The target is a DUF3768 domain-containing protein from Alphaproteobacteria. All structures and outcomes here are computed, and none rests on a binding measurement.

Target sequence: METQGRADPQARIRQLNDQFRKLGIGNGSTMITPGIMEKGHVFMMAALLAVRTFNDFTNGNDPYGEHDFGAFTMGGERLFFKLDYYDHSLQAHSPNAADAAVTHRVLTIMLASEY

Starting nanobody, numbered sequentially: QVQLVESGGGPVEAGGSLRLSCAASGRYIEDYLMAWFRQAPGKEREFLSVLGWSGGYSSIADSVKGRFTMSRDPAKITVYLQMNGLKPEDTAVYYCAARYPGGSRYLYDPEYYGDWGQGTQVTVSS

## Mutant 1

Y28N, G102M and Y106H together sharply reduced predicted binding relative to the starting design, which remained the baseline. Binder Tyr28 in CDR1 had rested against target Arg78, while the two CDR3 positions had only grazed the target. The mutant could not be placed reliably, so its contacts offered no explanation.

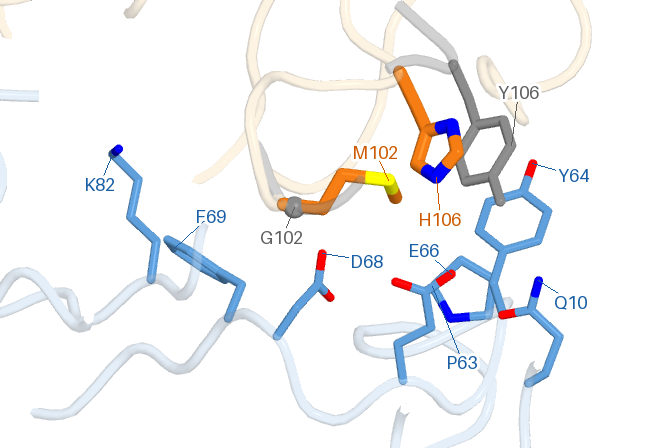
G102M and Y106H near target Glu66, Asp68 and Phe69, with old side chains gray, new ones orange and target residues blue. Throughout, dashed lines are the polar contacts of just the one model drawn; only those that persist from model to model count as bonds in the text.

## Mutant 2

With R105N and Y106H in CDR3, predicted binding was essentially unchanged, and the baseline stayed. Binder Arg105 had formed a salt bridge with target Glu66, whereas neither new residue held a lasting contact. That salt bridge appeared dispensable, perhaps because exposed charges are already well solvated by water.

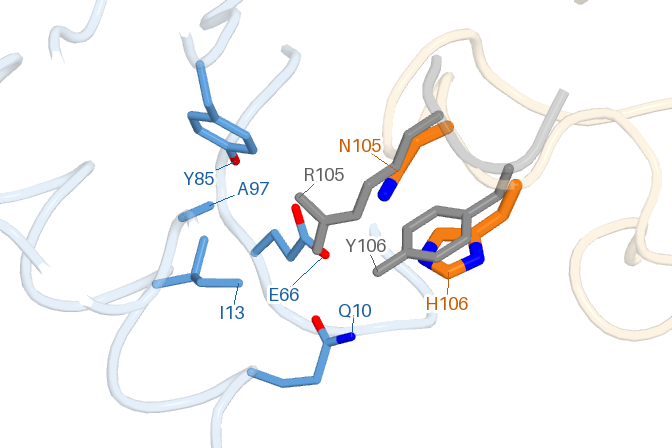
R105N and Y106H near target Gln10, Glu66 and Tyr85.

## Mutant 3

S54D and P101D were predicted to destabilize the complex severely and were discarded. Binder Ser54 in CDR2 had lain against target Ser113, and Pro101 in CDR3 against target Phe69 and Tyr115. No dependable binding arrangement emerged. A carboxylate probably suits that aromatic surface poorly, though its effect was not isolated.

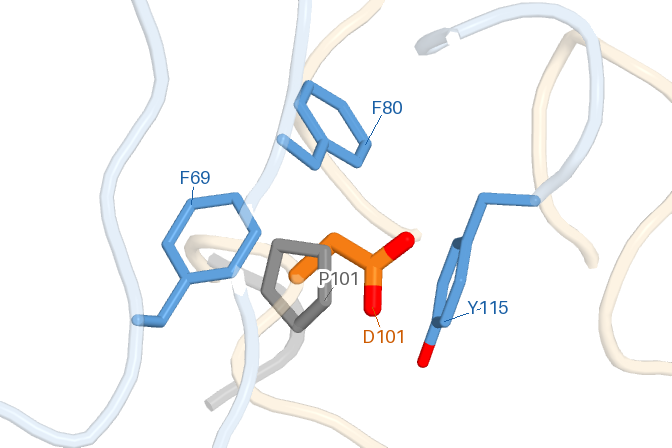
P101D laid onto the baseline's pose, with target Phe69, Phe80 and Tyr115.

## Mutant 4

The modelled interface deteriorated with Y57P and Y100R, so neither was kept. In CDR2, Pro57 settled against target Tyr115, and Gly56 gained a backbone hydrogen bond to it. Binder Arg100 preserved the tyrosine's contacts with target Asn61 and Phe69 but brought positive charge near target Arg78. Repulsion may have outweighed the gains.

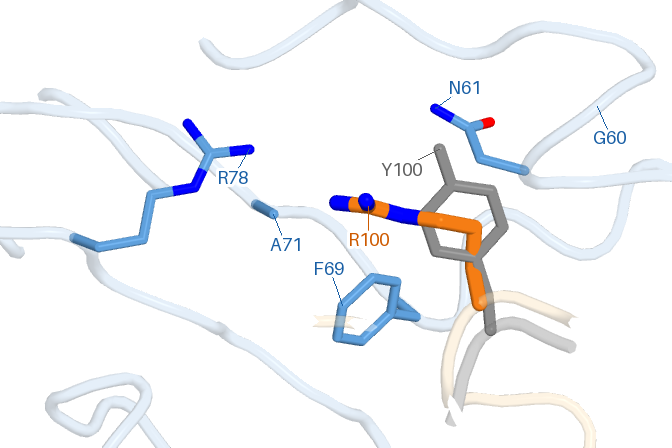
Y100R near target Asn61, Phe69 and Arg78.

## Mutant 5

Y28R, D31Y and S54I were expected to hurt greatly and were dropped. Binder Asp31 in CDR1 had formed a salt bridge with target Arg78 and touched target Phe80. The mutant's placement was uncertain, but removing that acid while adding a positive charge at binder position 28 plausibly disfavored the approach to Arg78.

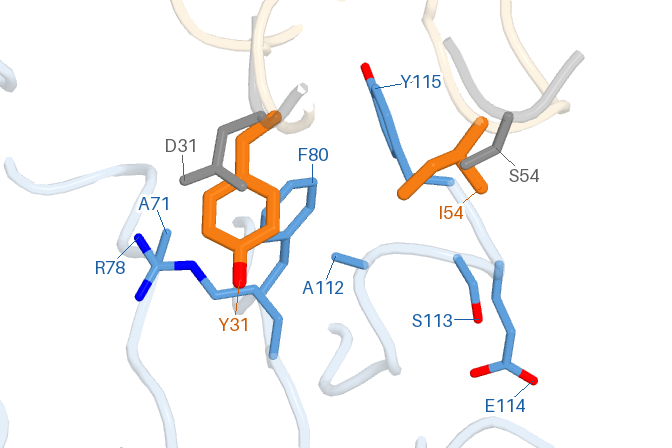
D31Y and S54I laid onto the baseline's pose, with target Arg78, Phe80 and Ser113.

## Mutant 6

Combining G102M, R105N and Y106H greatly reduced predicted binding, leaving the baseline in place. The binder shifted, with Met102 against target Tyr64 and Asn105 against target His93. Only G102M separated this from the neutral mutant 2, so it accounted for the loss. CDR3 may need glycine's small size or backbone freedom here.

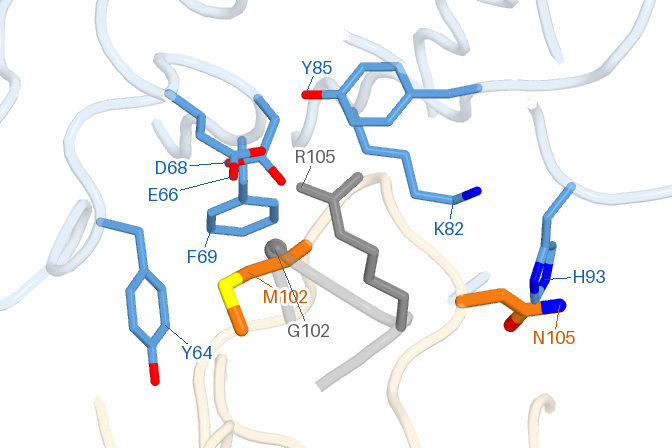
G102M and R105N near target Tyr64, Asp68, Phe69 and His93.

## Mutant 7

G56R, R105N and Y106H improved predicted binding and became the new baseline. Where binder Gly56 had offered little, arginine lay along target Glu114 and hydrogen-bonded to its backbone. Binder Asn105, Ser54 and Ser104 gained hydrogen bonds to target His93, the Tyr115 backbone and Lys82, respectively. Comparison with mutant 2 credited G56R, whose long, positive side chain probably suits the target's acidic C-terminal end.

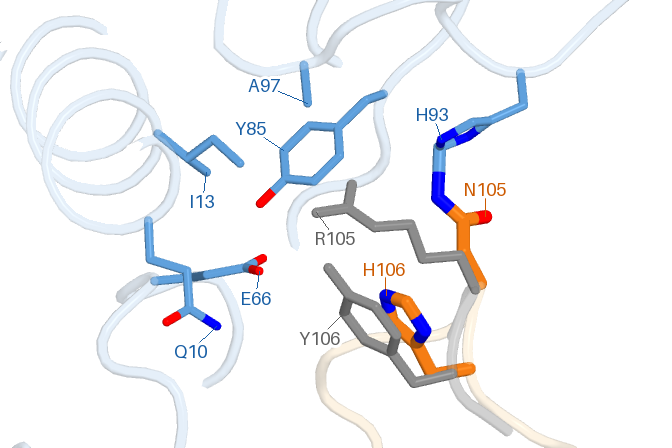
R105N and Y106H near target Glu66, Tyr85 and His93.

## Mutant 8

Y28N, L33M and G102M were predicted to destabilize the complex substantially and were not retained. Binder Asn28 left target Arg78, while Met33 in CDR1 kept leucine's contact with target Tyr115. Met102 made a backbone hydrogen bond to Tyr115 as the binder moved. Despite new contacts from binder Trp53, Asp31 lost target Phe80, Tyr100 lost target Phe69, and Arg56 lost its hydrogen bond. The displacement resembled mutant 6, again implicating Met102.

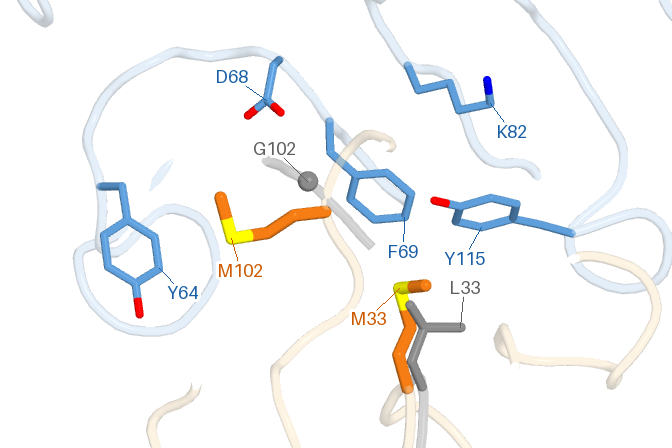
G102M and L33M near target Tyr64, Phe69 and Tyr115.

## Mutant 9

Predicted binding fell steeply with Y28N, G52R and G102M, and the baseline stood. Binder Gly52 in CDR2 had made no persistent contact. Without a trustworthy model of the complex, the arginine could not be judged separately from the already suspect Met102.

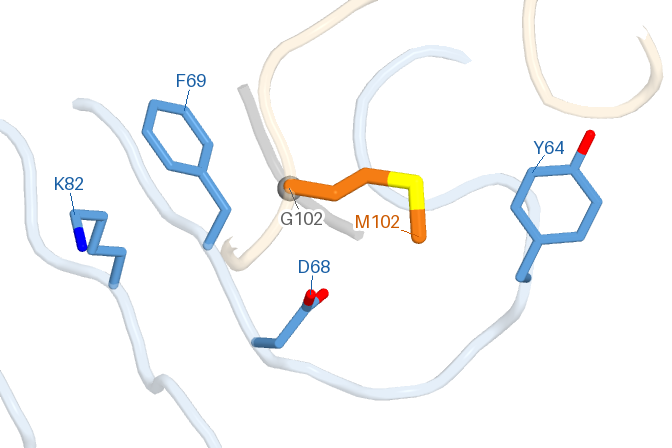
G102M near target Tyr64, Asp68 and Phe69.

## Mutant 10

Y28E, L33V and Y112D were expected to hurt considerably and were set aside. Binder Glu28 scarcely reached target Arg78, despite their opposite charges. Val33 still met target Tyr115, and Asp112 in CDR3 touched and hydrogen-bonded to target Tyr64. However, binder Asp31 lost target Phe80 and Arg56 lost its hydrogen bond, suggesting a looser fit that no single replacement explained.

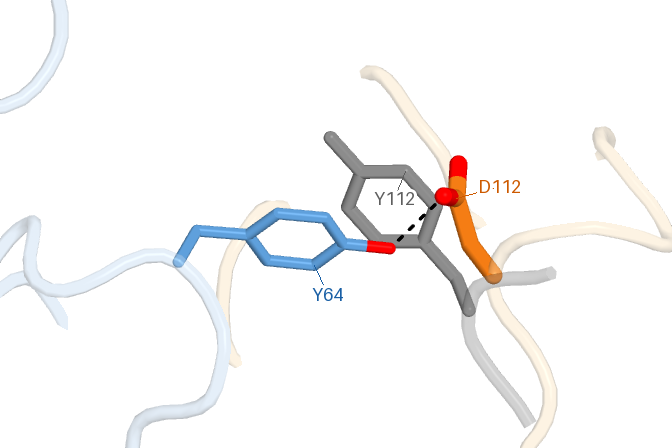
Y112D beside target Tyr64.

## Mutant 11

Y28N, G52R and Y112G were predicted to stabilize the complex, and all entered the baseline. Binder Arg52 reached across target Phe80 and Tyr115 and hydrogen-bonded to the backbones of target Ala112 and Tyr115. Arginine suits such a site because its flat, charged tip can both lie against rings and donate hydrogen bonds.

Binder Gly112 bonded through its backbone to target Tyr64, which also gained contacts from binder His106 and Asp109. Asn28 only brushed target Arg78, and Arg56 lost its bond to target Glu114. Arg52 was a plausible source of the gain, but was not tested alone.

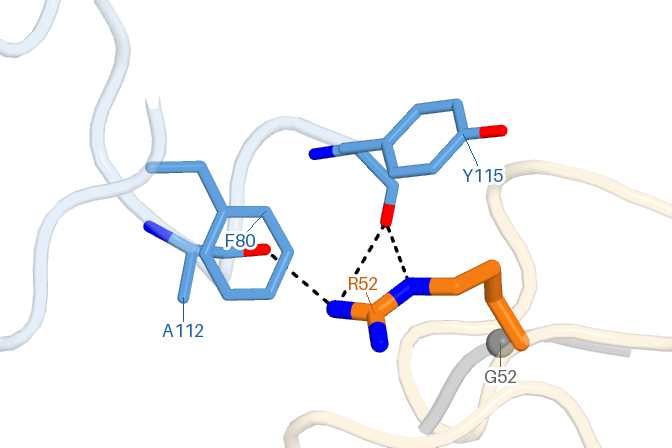
G52R near target Phe80, Ala112 and Tyr115.

## Mutant 12

P101A, N105S and G112D reduced predicted binding and were not adopted. Binder Ala101 kept target Tyr115 but lost Phe69, Ser105 made no stable contact, and Asp112 hydrogen-bonded to target Tyr64. The binder shifted, gaining a few contacts while Asp31 and Arg52 both left target Phe80. Proline's rigid ring may have helped hold the original arrangement.

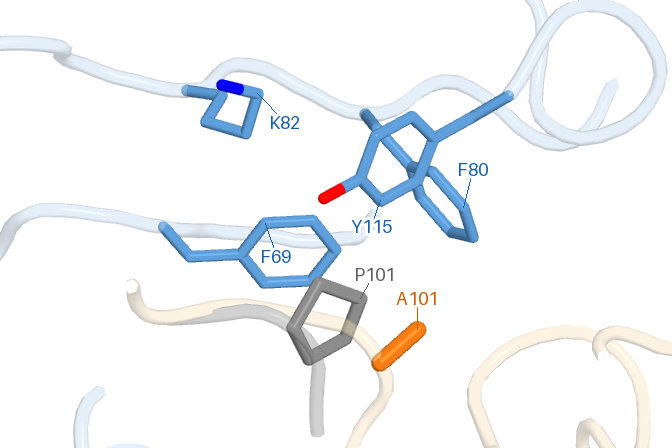
P101A near target Phe69, Phe80 and Tyr115.

## Mutant 13

The modelled interface deteriorated markedly with N28S and G103L, so the baseline was kept. Binder Ser28, like asparagine, hardly met target Arg78. In CDR3, Leu103 retained the backbone hydrogen bond to target Asp68 and added contacts with Asp68, Leu83, Asp84 and Tyr85, but binder Ser104 lost its bond to target Lys82. Greasy bulk between acidic residues may have crowded the loop.

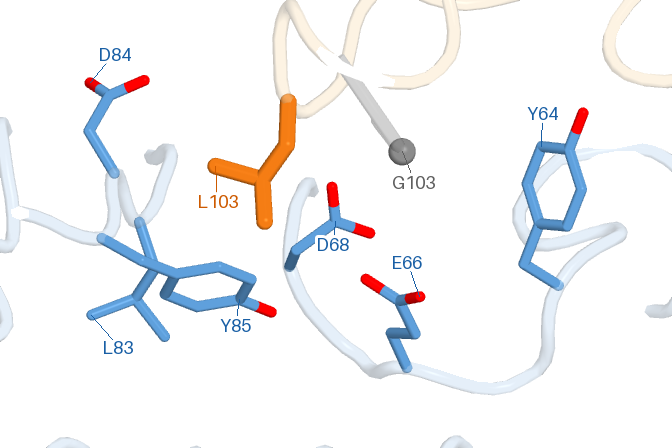
G103L near target Asp68, Leu83, Asp84 and Tyr85.

## Mutant 14

R56G, R99K and H106Y brought a large drop in predicted binding and were rejected. Binder Arg56 had touched target Glu114 and Tyr115 and bonded to the Ser113 backbone, all of which glycine gave up. Lys99 in CDR3 stayed peripheral, and Tyr106 touched target Tyr64 without histidine's bond to Glu66. Binder Arg52 and Asp109 also lost contacts. Removing Arg56 was a likely cause, consistent with mutant 7.

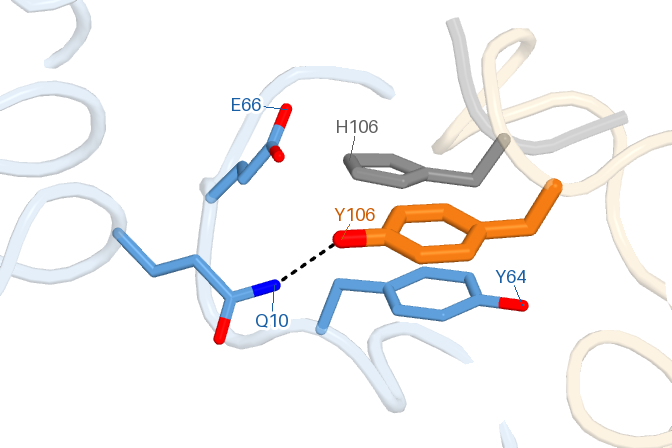
H106Y near target Gln10, Tyr64 and Glu66.

## Mutant 15

With L33M and H106Y, the modelled interface improved, and this mutant became the baseline. Binder Met33 lightly touched target Tyr115, which leucine no longer reached steadily. Tyr106 kept histidine's contact with target Tyr64 and hydrogen bond to Glu66, and also lay against Glu66. Its larger ring may fill this site better, although the two replacements shared the credit.

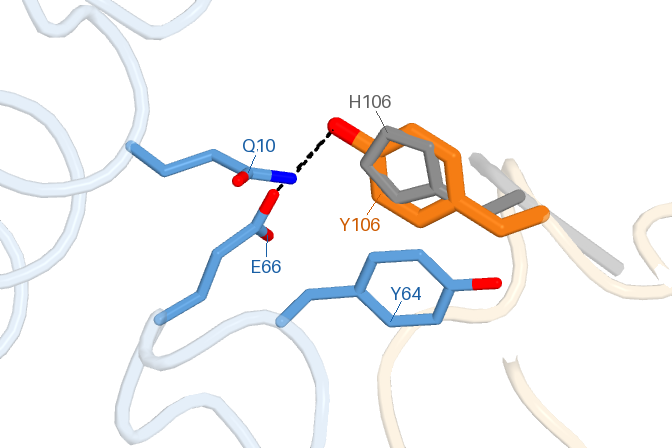
H106Y beside target Tyr64 and Glu66.

## Mutant 16

W53Q, G102M and Y106H were predicted to destabilize the complex strongly and were dropped. In CDR2, Gln53 grazed target Tyr115, where tryptophan had made no regular contact. Binder Met102 met target Tyr64 and bonded through its backbone to Tyr115, while His106 still bonded to target Glu66. Binder Arg52 lost target Phe80 and both backbone hydrogen bonds, which probably outweighed the additions.

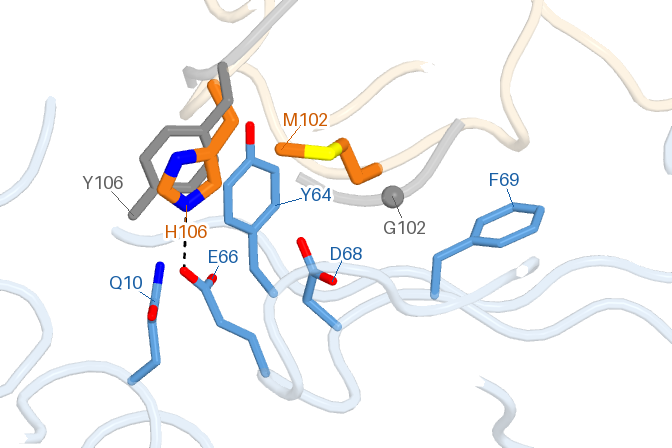
Y106H and G102M near target Tyr64, Glu66 and Phe69.

## Mutant 17

W53Q with G102M also left predicted binding far below the baseline, which was retained. Binder Gln53 lay against target Phe80 and Tyr115, and Met102 against target Pro63, Tyr64 and Phe69. Other contacts grew, yet binder Arg52 suffered the same losses as in mutant 16. Keeping Tyr106 therefore did not rescue this pair.

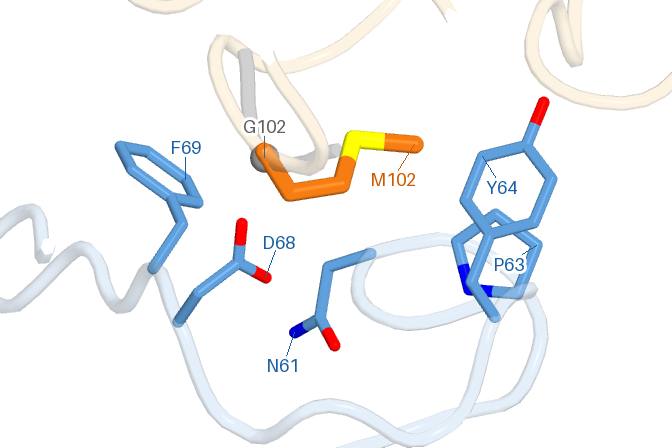
G102M near target Pro63, Tyr64 and Phe69.

## What the predictions favor

Mutant 15 was the best design overall, with a confidently modelled interface and predicted binding far better than the start. It carried Y28N, L33M, G52R, G56R, R105N and Y112G.

Final sequence: QVQLVESGGGPVEAGGSLRLSCAASGRNIEDYMMAWFRQAPGKEREFLSVLRWSGRYSSIADSVKGRFTMSRDPAKITVYLQMNGLKPEDTAVYYCAARYPGGSNYLYDPEGYGDWGQGTQVTVSS

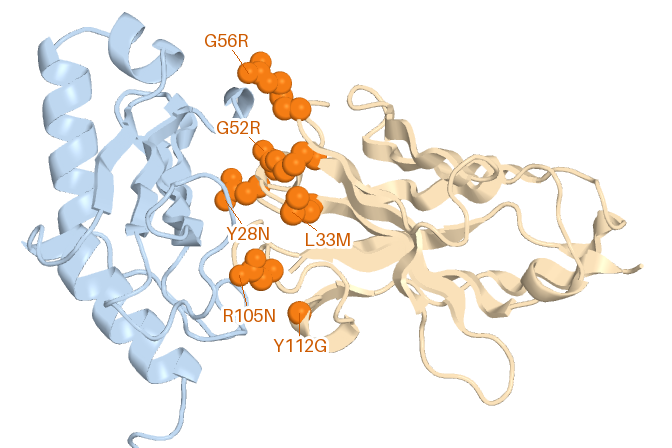
The final complex, with the target pale blue, the binder pale orange and side chains differing from the start as orange spheres.

The predictions favor long, positive side chains in CDR2: Arg52 against target Phe80 and Tyr115, and Arg56 along target Glu114 and Tyr115, with small, polar Ser54 bonding to the Tyr115 backbone. In CDR1, they favor acidic Asp31 opposite target Arg78.

In CDR3, the favored pattern is rings at binder Tyr100 and Pro101 against target Phe69, glycines at 102 and 103, and Ser104 bonding to target Lys82. Binder Tyr106, Asp109 and the Gly112 backbone engage target Tyr64, with Tyr106 also bonding to Glu66. Binder Tyr28 and Arg105 appeared expendable.

The clearest thing to avoid is methionine at binder position 102, which accompanied a large predicted loss every time. Less firmly, because those replacements came in combinations, the predictions disfavor bulk at 103, replacing Pro101, aspartate at 112 and positive charge near target Arg78. Extra contacts were not expected to help when they came at the cost of the binder's hold on target Phe80.